Engineer: The target is L-amino acid ligase C-terminal domain-containing protein, and the starting binder is an antibody Fv, numbered sequentially along each chain.
Target sequence: MLMLPVPAAGILRAVSGVEESTAVPGVTGVEVTIPLGQAVEPLPEGDRYLGFVIARGPDPGFVEAALRQAQALIHIEVE
Starting heavy and light sequences: VH: EVKLVESGGDLVKPGGSLKLSCAASGFTFSDYFMSWVRQTPDKRLEWVATILKSGRVTYYPDSVKGRFTISRDNAKNTLYLQMSSLKSEDTAMYYCARIDEEYKSFFDYWGQGTTVTVSS VL: DIELTQSPSSLTVTAGEKVTMSCKSSQSPDPETGTLLSPTWYQQKPGQPPKLLIYWISIRYSGVPDRFTGSGSGRDFTLTISSVQAEDLAVYYCQNIQSIPVTFGAGTKLELK

A model of the two together, with the target as the first chain:
């Protein structure tokens, strides 16, 4: 499991690339848990992540690569 | 029973256009990513296009990018491939292939194929 | 792009023999660059479409006989048929998963004497 961090303090305006991230081989789940328009703040000052990515594969190296690829496709806009 | 049935293959001249269809049944079509894969006369397999569930996200290799368009109609359980500016190297058996739902890693079912021949 | 090299291009064997065929990747798996490598094997009998045989290097798809074994690591992967049957006449293709661009090996043709 890879947690999606809040990148900056402000209002969550957009999350893109979620559908693309589900196409990464081995990715079995992608969830964004914070609604658009909500005020967000990075950890440790904030109290939560934006969401998470779940992957499975034949070995831990594969799983790590799949999670990193999925994260790289997800773009978070905070204003 | 999962079934994928391709149609629309034909003999066309270079520069021509053709639209292939793939009728899907026996599964929830809208839950799956779909691809076209072709087999050339020398029996090599070549990936042609992939489309995700929504129909908005598509991928192509450089060899067909700009000439081929994959699309889907989830209400009709049908996958399409619009081909234009056809070249002799596009001559192949075209397969409709389903990508596994859980891991999105492999083609778990293939259709019987439809033949496209591009010849003067 | 990942290139997959299959060898040999063809094999002729007697029923009951053990056969091994190779699929070699041009790149090693690498979590840092995001290179994913988890070969899939397909069987294509004459006049038929390809059929899924093995995924994730070594997992047999439902209904595949246990005489088919996939293995490998790094860049080097193999498909082994422990005792070849007449119905195993086919071309065998390896594919590296749905990494874009999706690539296939050129195939290994299995023939019986």
């Amino acid at each position: 499991m890879l947690m999606l961090p809040v990148p900056a303090a402000g209002i969550l305006r957009a999350v893109s690339g979620v559908e693309e991230s589900t196409a990464v081989p081995g990715v079995t789940g992608v969830e964004v848990t914070i609604p658009l328009g909500q005020a967000v703040e990075p950890l440790p000052e904030g109290d939560r992540y934006l969401g998470f990515v779940i992957a499975r594969g034949p070995d831990p190296g594969f799983v790590e690569a799949a999670l990193r690829q999925a994260q790289a496709l997800i773009h978070i806009e905070v204003e | 029973e999962v079934k994928l049935v391709e149609s629309g293959g034909d003999l066309v001249k270079p520069g021509g256009s053709l639209k292939l269809s793939c009728a899907a049944s026996g599964f929830t079509f809208s839950d799956y990513f779909m691809s076209w894969v072709r087999q050339t006369p020398d029996k090599r397999l070549e990936w042609v296009a992939t489309i995700l569930k929504s129909g908005r996200v598509t991928y192509y290799p450089d060899s067909v990018k700009g000439r081929f368009t994959i699309s889907r109609d989830n209400a009709k359980n049908t996958l399409y491939l619009q081909m234009s500016s056809l070249k002799s190297e596009d001559t192949a058996m075209y397969y409709c292939a389903r990508i596994d739902e859980e891991y999105k890693s492999f083609f778990d079912y293939w259709g019987q194929g439809t033949t496209v021949t591009v010849s003067s | 792009d990942i290139e997959l090299t299959q060898s040999p291009s063809s094999l002729t064997v007697t029923a009951g023999e053990k056969v091994t065929m190779s699929c070699k990747s041009s790149q090693s798996p690498d979590p840092e660059t995001g290179t994913l490598l988890s070969p899939t094997w397909y069987q294509q009998k004459p006049g038929q479409p390809p059929k899924l045989l093995i995924y994730w290097i070594s997992i047999r798809y439902s209904g595949v006989p246990d005489r088919f074994t996939g293995s490998g690591s790094g860049r080097d992967f193999t498909l082994t048929i422990s005792s070849v049957q007449a119905e195993d006449l086919a071309v065998y293709y390896c594919q590296n998963i749905q990494s874009i661009p999706v690539t296939f090996g050129a195939g290994t043709k299995l023939e019986l004497k």
Structures and mutation effects alike are computed, the effects from interface scores, and nothing here has been measured in an experiment.

Engineer: Trial 1 pairs light p.Gln98Asn with light p.Ser99Pro, both in CDR-L3. What do the old residues do?

Analyst: Both only graze target Pro25. With the pair in place, predicted affinity is higher, so this becomes the current lead. Asn98 now hydrogen-bonds to target Gln69, and Pro99 lies against target Ala23, Val24 and Pro25. Probably the rigid, nonpolar proline suits this greasy patch, though the pair was not separated.

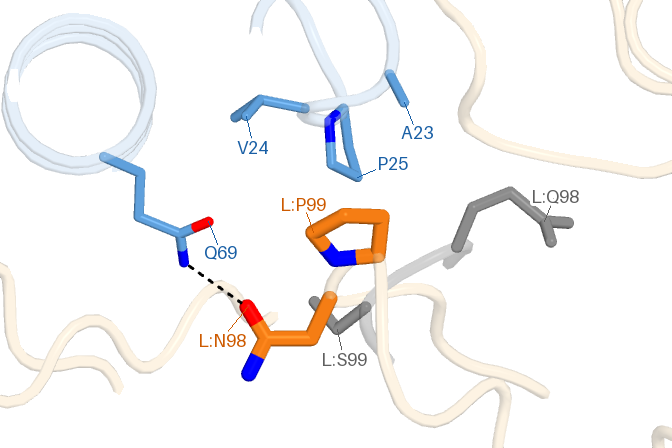
Light p.Gln98Asn and p.Ser99Pro near target Ala23, Val24, Pro25 and Gln69, with old side chains in gray, new ones in orange and target residues in blue. The close-ups each come from a single predicted structure, whose polar contacts are dashed; the discussion ignores those that don't recur across predictions.

Engineer: Trial 2 moves to CDR-L1, with light p.Pro31Gln and light p.Leu36Phe.

Analyst: Pro31 rests on target Glu64 and Ala65, while Leu36 fills a pocket formed by target Pro25, Phe62, Ala65, Ala66 and Gln69. The double mutant is far inferior by the score, and the current lead stands. Neither new side chain is placed reliably, so the contacts cannot explain the loss. Phe36 may simply be too bulky for the pocket.

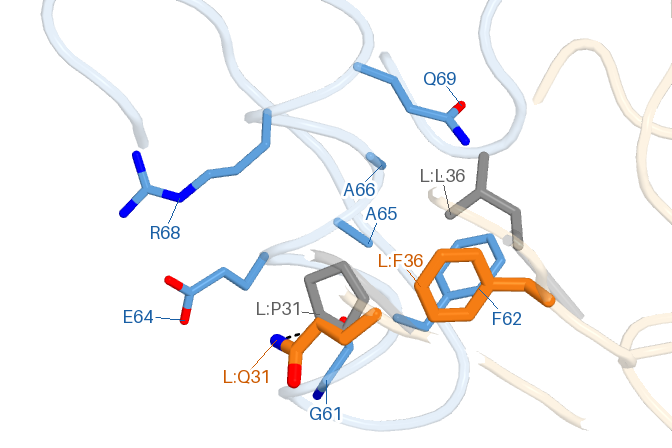
Light p.Pro31Gln and p.Leu36Phe near target Phe62, Glu64, Ala65 and Gln69.

Engineer: Trial 3 combines heavy p.Phe33Lys in CDR-H1, heavy p.Leu52Phe in CDR-H2 and light p.Ser38Thr in CDR-L1.

Analyst: Phe33 covers target Thr22 and Ala23, Leu52 sits on target Glu19 and Ala23, and Ser38 touches target Pro58 and Phe62. Together the mutations are predicted to diminish binding severely, so the lead is unchanged. The model gives no trustworthy placement for any of the new residues, and the blame cannot be divided among them.

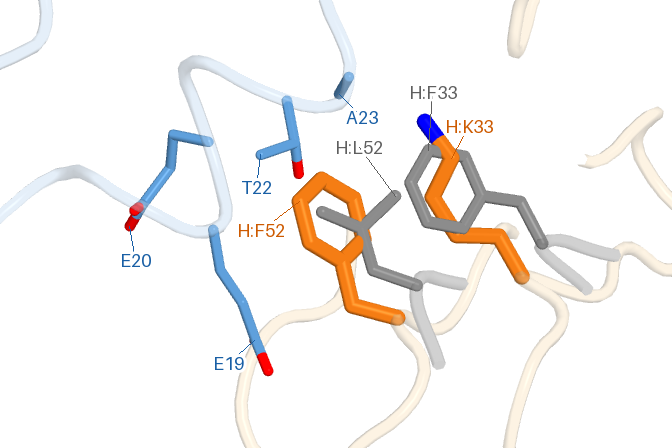
Heavy p.Phe33Lys and p.Leu52Phe near target Glu19, Thr22 and Ala23.

Engineer: Trial 4 returns two CDR-L3 positions to their starting residues, light p.Asn98Gln and light p.Pro99Ser, and adds heavy p.Phe106Asn in CDR-H3.

Analyst: Asn98 bonds to target Gln69, Pro99 covers target Ala23, Val24 and Pro25, and Phe106 has no steady target contact. Predicted binding is much weaker, and the lead stays. Gln98 now leans on target Pro25 and Phe62, but Ser99 holds nothing steadily, and light Leu36 and Ile97 both lose target Pro25. Losing the proline's nonpolar surface may contribute; Phe106 could also matter, perhaps within the antibody itself.

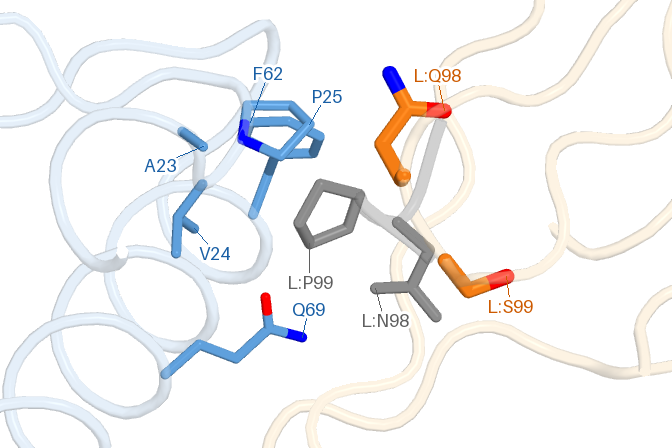
Light p.Asn98Gln and p.Pro99Ser near target Ala23, Pro25, Phe62 and Gln69.

Engineer: Trial 5 has heavy p.Glu102Gly in CDR-H3, with light p.Pro31Thr and light p.Ser38Asn in CDR-L1.

Analyst: Glu102 grazes target Val27 and Thr28, Pro31 rests on target Glu64 and Ala65, and Ser38 touches target Pro58 and Phe62. The trio is inferior by the score and is not carried forward. Thr31 and Gly102 keep their predecessors' contacts, whereas Asn38 loses target Pro58. A larger polar group may fit poorly there, but the trial does not isolate it.

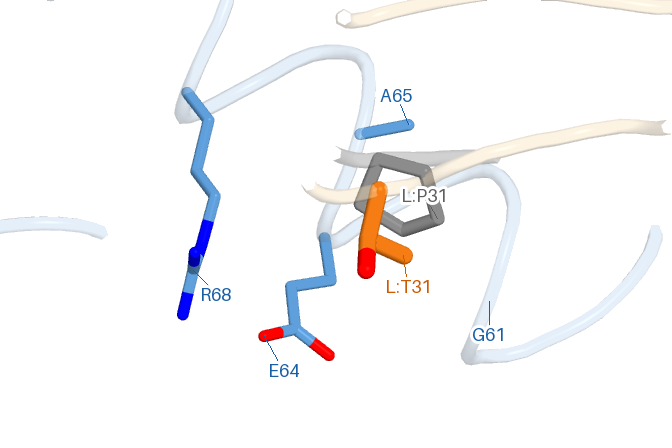
Light p.Pro31Thr near target Gly61, Glu64, Ala65 and Arg68.

Engineer: Trial 6 is a single mutation in CDR-L1, light p.Leu36Ile. Is so small a change noticeable?

Analyst: Leu36 still occupies the pocket of target Pro25, Phe62, Ala65, Ala66 and Gln69. Predicted affinity is far lower with Ile36, and the lead holds. The new residue loses target Pro25 but keeps the rest, and heavy Arg56 even gains a salt bridge with target Glu20. As the two side chains are equally greasy and similar in size, shape is the likelier culprit.

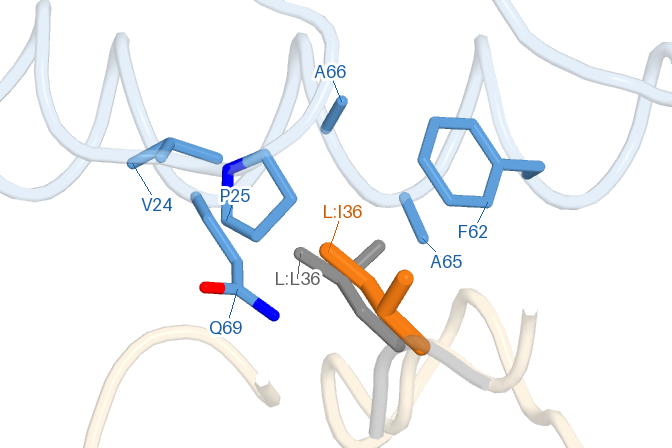
Light p.Leu36Ile near target Pro25, Phe62, Ala65, Ala66 and Gln69.

Engineer: Trial 7 tests heavy p.Phe33His in CDR-H1, alone.

Analyst: Phe33 covers target Thr22 and Ala23. His33 is predicted to boost binding and becomes part of the current lead. It keeps only target Ala23, while heavy Lys104 now reaches target Thr22 and Ala23. Perhaps the smaller, more polar ring leaves room for that lysine, although contacts of heavy Val57 and Tyr103 are lost elsewhere.

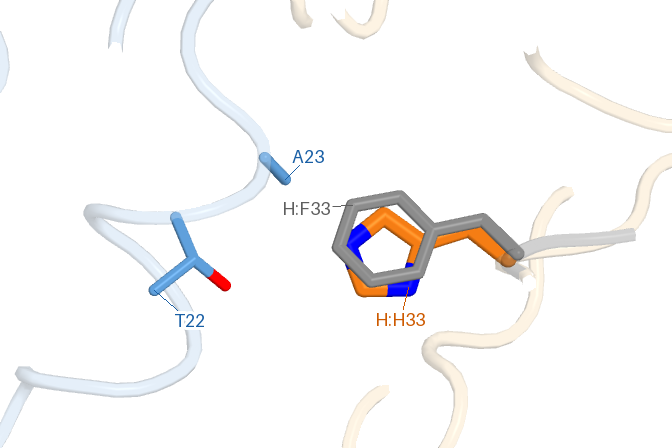
Heavy p.Phe33His near target Thr22 and Ala23.

Engineer: Trial 8 trims a CDR-L1 side chain with light p.Ser38Ala.

Analyst: Ser38 touches target Pro58 and Phe62. The score barely moves, and the lead remains as it was. Ala38 keeps both contacts, which suggests that the serine hydroxyl matters little here.

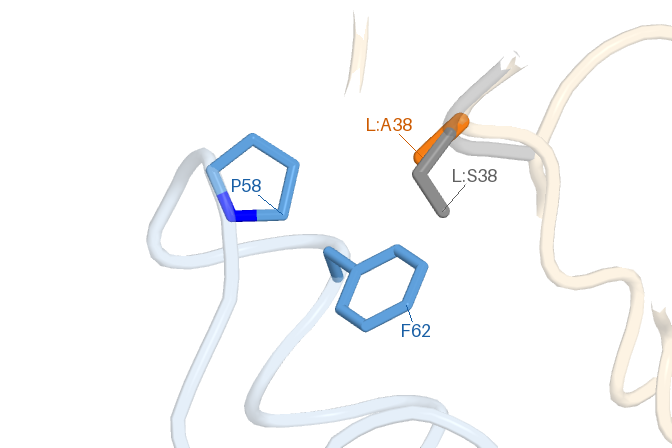
Light p.Ser38Ala near target Pro58 and Phe62.

Engineer: Trial 9 is heavy p.Val57Thr in CDR-H2, offering a hydroxyl near an acidic residue.

Analyst: Val57 lies against target Glu20. Predicted binding is about equal, so Val57 stays in the lead. Thr57 keeps that contact and adds a hydrogen bond to target Glu20. The gain in polarity may be offset by the cost of stripping water from the groups involved.

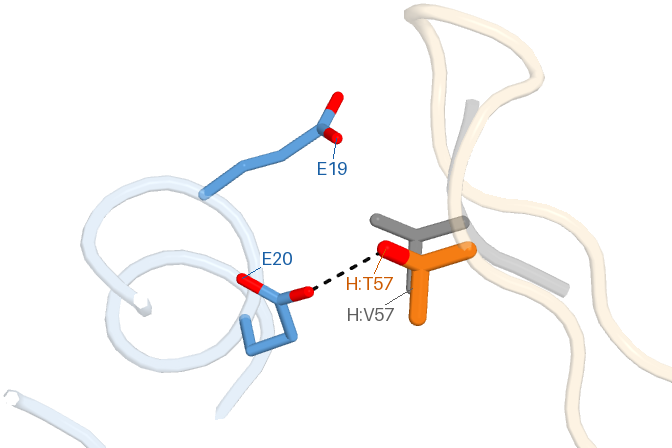
Heavy p.Val57Thr near target Glu19 and Glu20.

Engineer: Trial 10 puts a positive charge in CDR-H2, with heavy p.Leu52Arg.

Analyst: Leu52 sits on target Glu19 and Ala23. The mutation is predicted to diminish binding greatly, and the lead is kept. Arg52 has no dependable placement, so no new contact can be read. A nearby glutamate might seem to invite arginine, but a long, charged chain probably replaces the leucine's nonpolar contact badly.

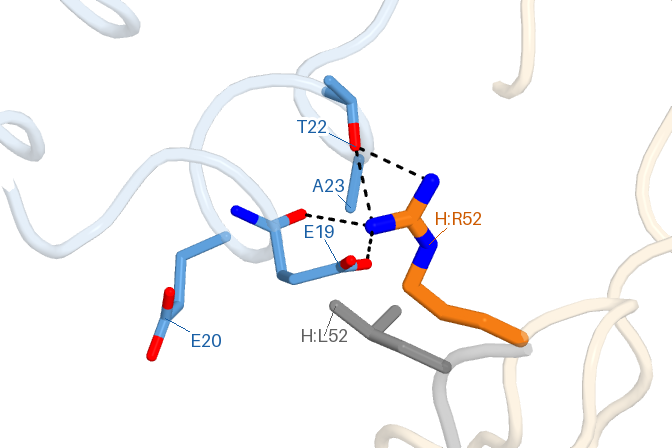
Heavy p.Leu52Arg near target Glu19, Glu20, Thr22 and Ala23.

Engineer: Trial 11 joins light p.Pro29Leu and light p.Glu32Lys in CDR-L1 with light p.Pro101Ser in CDR-L3.

Analyst: Glu32 forms a salt bridge with target Arg68; the two prolines have no steady target contact. The combination is superior by the score and becomes the current lead. Leu29 now covers target Gly61 and Phe62, a plausible nonpolar gain. Lys32 gives up the salt bridge, but its backbone hydrogen-bonds to target Arg68, as does that of light Pro31. Light Pro99 shifts from target Val24 and Pro25 to Gln69. Ser101 still touches nothing steadily, and the credit cannot be assigned to one mutation.

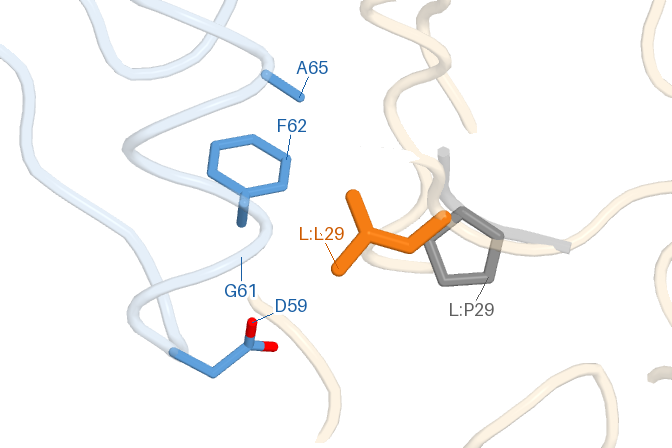
Light p.Pro29Leu near target Asp59, Gly61, Phe62 and Ala65.

Engineer: Trial 12 enlarges two side chains, heavy p.Val57Ile in CDR-H2 and light p.Thr35Ile in CDR-L1.

Analyst: Val57 touches target Glu20, and Thr35 grazes target Ala65 and Gln69. Predicted affinity is essentially unchanged, and the lead stays. Ile57 reaches target Glu19 as well as Glu20, but heavy Arg56 loses its salt bridge with target Glu20. These changes may cancel out.

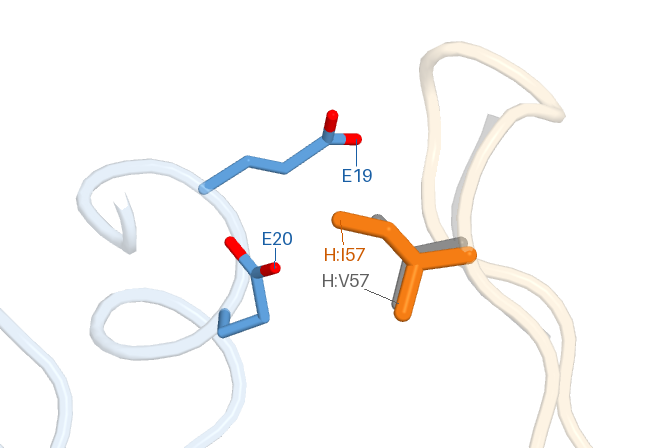
Heavy p.Val57Ile near target Glu19 and Glu20.

Engineer: Trial 13 takes heavy p.Leu52Glu in CDR-H2, light p.Pro31Leu in CDR-L1 and light p.Ile97Phe in CDR-L3.

Analyst: Leu52 sits on target Glu19 and Ala23, Pro31 touches target Gly61 and Glu64 with a backbone hydrogen bond to Arg68, and Ile97 covers target Pro25. Predicted binding is far weaker, and the lead is retained. Glu52 lies near target Glu19, where like charges should repel. Leu31 loses the bond to target Arg68, and Phe97 only grazes target Pro25. The shares of the loss are unknown.

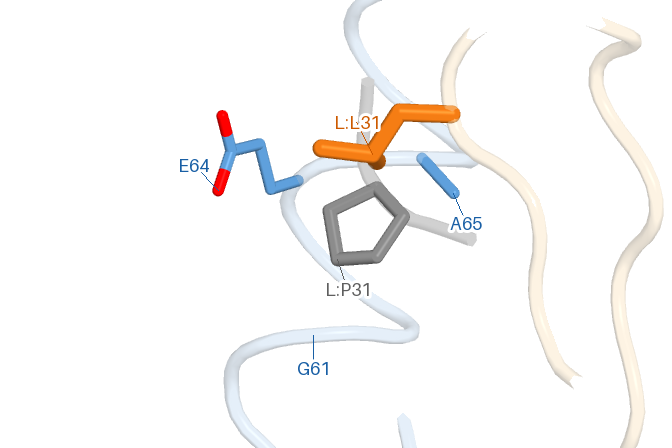
Light p.Pro31Leu near target Gly61, Glu64 and Ala65.

Engineer: Trial 14 has heavy p.Ser54Ala in CDR-H2, with light p.Gly34Arg and light p.Ser38Ala in CDR-L1.

Analyst: Ser54 hydrogen-bonds to target Glu19 through both backbone and side chain, Gly34 bonds to target Gln69 through its backbone, and Ser38 touches target Pro58 and Phe62. The trio scores on a par with the lead, which does not change. Ala54 merely grazes target Glu19, while Arg34 gains contact with target Arg68, Gln69 and Ala72 and hydrogen-bonds to Gln69. The arginine may compensate for the lost serine bonds.

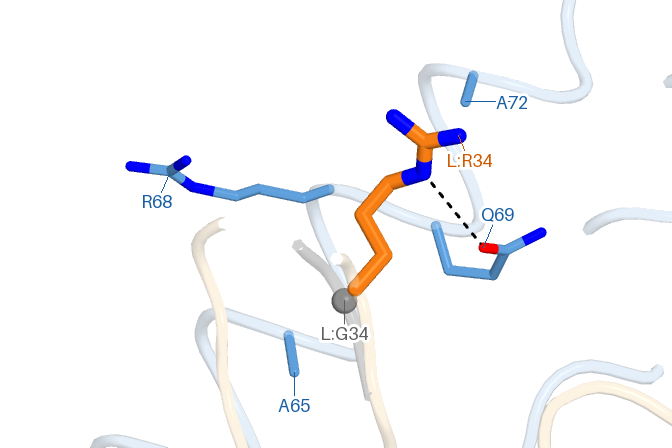
Light p.Gly34Arg near target Ala65, Arg68, Gln69 and Ala72.

Engineer: Trial 15 pairs heavy p.Leu52Ile in CDR-H2 with light p.Gly34Tyr in CDR-L1.

Analyst: Leu52 covers target Glu19 and Ala23; Gly34 offers its backbone bond to target Gln69. The pair is far inferior by the score, leaving the lead in place. Ile52 loses target Ala23, Tyr34 only grazes target Ala65 and Gln69, and heavy Ser54 loses its backbone bond to target Glu19. Poor fit at either site could be responsible.

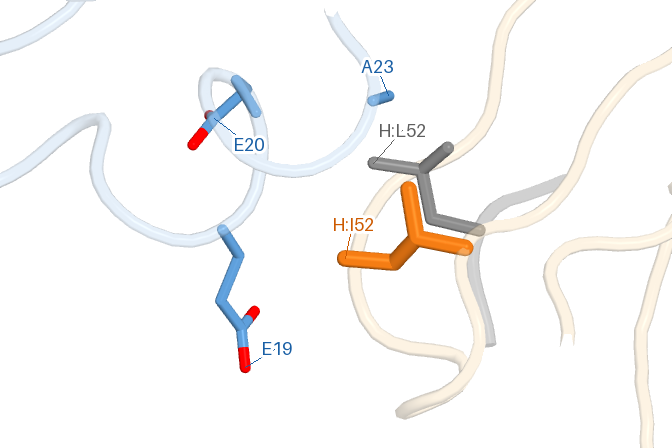
Heavy p.Leu52Ile near target Glu19, Glu20 and Ala23.

Engineer: Trial 16 restores the starting residue in CDR-H1 with heavy p.His33Phe, and adds heavy p.Lys53Ser in CDR-H2.

Analyst: His33 touches target Ala23, and Lys53 grazes target Glu19. Together they are predicted to weaken binding sharply, so His33 and Lys53 remain in the lead. Phe33 regains target Thr22 and Ala23, but heavy Lys104 loses Ala23 and its hydrogen bond to the backbone of target Val27. Crowding by the larger ring is possible, as is the loss of Lys53's positive charge near target Glu19.

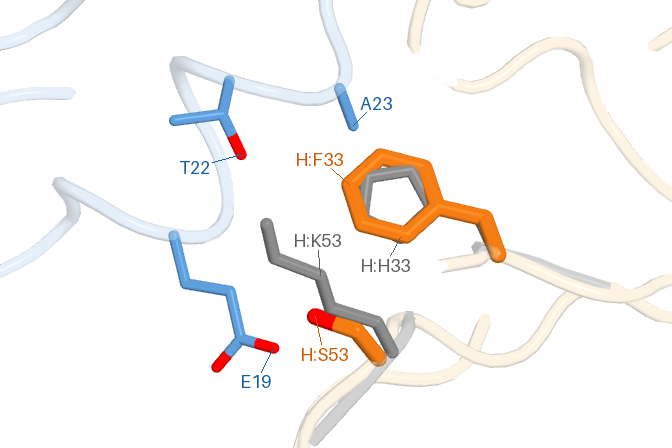
Heavy p.His33Phe and p.Lys53Ser near target Glu19, Thr22 and Ala23.

Engineer: Trial 17 is light p.Ser38Leu in CDR-L1, on its own.

Analyst: Ser38 touches target Pro58 and Phe62. Predicted affinity is lower, and the lead keeps its serine. Leu38 holds the same contacts, yet light Trp56 and Ile57 both lose target Pro58. The bigger side chain probably crowds its neighbours.

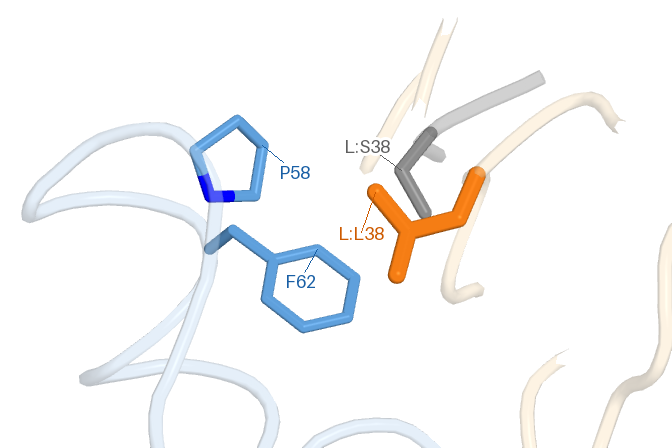
Light p.Ser38Leu near target Pro58 and Phe62.

Engineer: Trial 18 combines heavy p.Ser54Thr in CDR-H2 with light p.Thr35Ser and light p.Leu36Ile in CDR-L1.

Analyst: Ser54 makes its paired hydrogen bonds to target Glu19, Thr35 grazes target Ala65 and Gln69, and Leu36 covers target Pro25, Phe62, Ala65 and Ala66. The trio is predicted to diminish binding, and the lead is not replaced. Thr54 keeps the bonds and adds contact with target Glu19, but Ile36 again loses target Pro25. That fits the isolated Ile36 result, without proving it the sole cause.

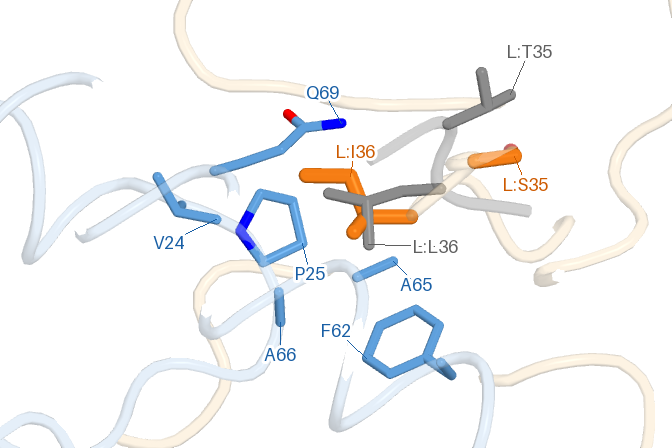
Light p.Thr35Ser and p.Leu36Ile near target Pro25, Phe62, Ala65, Ala66 and Gln69.

Engineer: Which design is the overall best?

Analyst: The lead from trial 11, which is far superior to the start by the score. It carries heavy His33 and light Leu29, Lys32, Asn98, Pro99 and Ser101.
Final heavy and light sequences: VH: EVKLVESGGDLVKPGGSLKLSCAASGFTFSDYHMSWVRQTPDKRLEWVATILKSGRVTYYPDSVKGRFTISRDNAKNTLYLQMSSLKSEDTAMYYCARIDEEYKSFFDYWGQGTTVTVSS VL: DIELTQSPSSLTVTAGEKVTMSCKSSQSLDPKTGTLLSPTWYQQKPGQPPKLLIYWISIRYSGVPDRFTGSGSGRDFTLTISSVQAEDLAVYYCQNINPISVTFGAGTKLELK

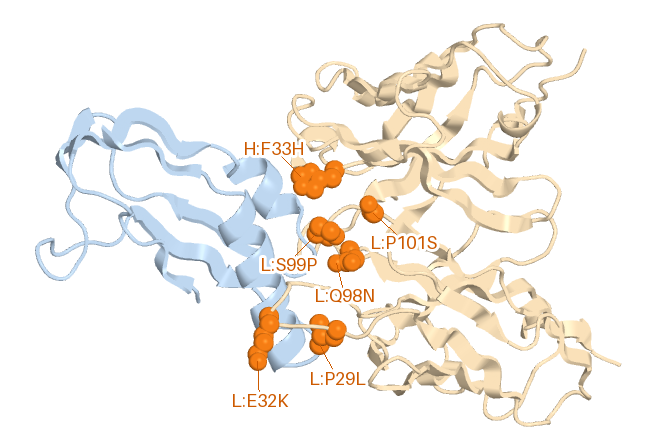
The whole final complex, with the target in pale blue, the binder in pale orange and the side chains that differ from the start as orange spheres.

Engineer: So what does this target want from a binder?

Analyst: The predictions favor a close nonpolar fit, with polar contacts around it. The clearest demand is for leucine at light 36, against target Pro25, Phe62, Ala65 and Ala66, since isoleucine alone costs a great deal. Heavy 52 also favors leucine over target Glu19 and Ala23: arginine fails alone, and phenylalanine, glutamate and isoleucine all appear in losing combinations.

Light 38 should stay small, as serine and alanine score alike and leucine is worse. Heavy 33 favors histidine over phenylalanine beside target Ala23, and heavy 57 tolerates valine or threonine near target Glu20.

Other lessons are less certain because mutations came together. Light Asn98 with Pro99, and light Leu29 with Lys32 and Ser101, are worth keeping as groups. Proline at light 31 is a cautious choice, since every replacement falls within a losing combination. Heavy Ser54 bonds to target Glu19, yet alanine there is tolerated alongside light Arg34. Above all, avoid bulk or charge where a snug nonpolar side chain already fits, and do not count on one added polar contact to raise predicted affinity.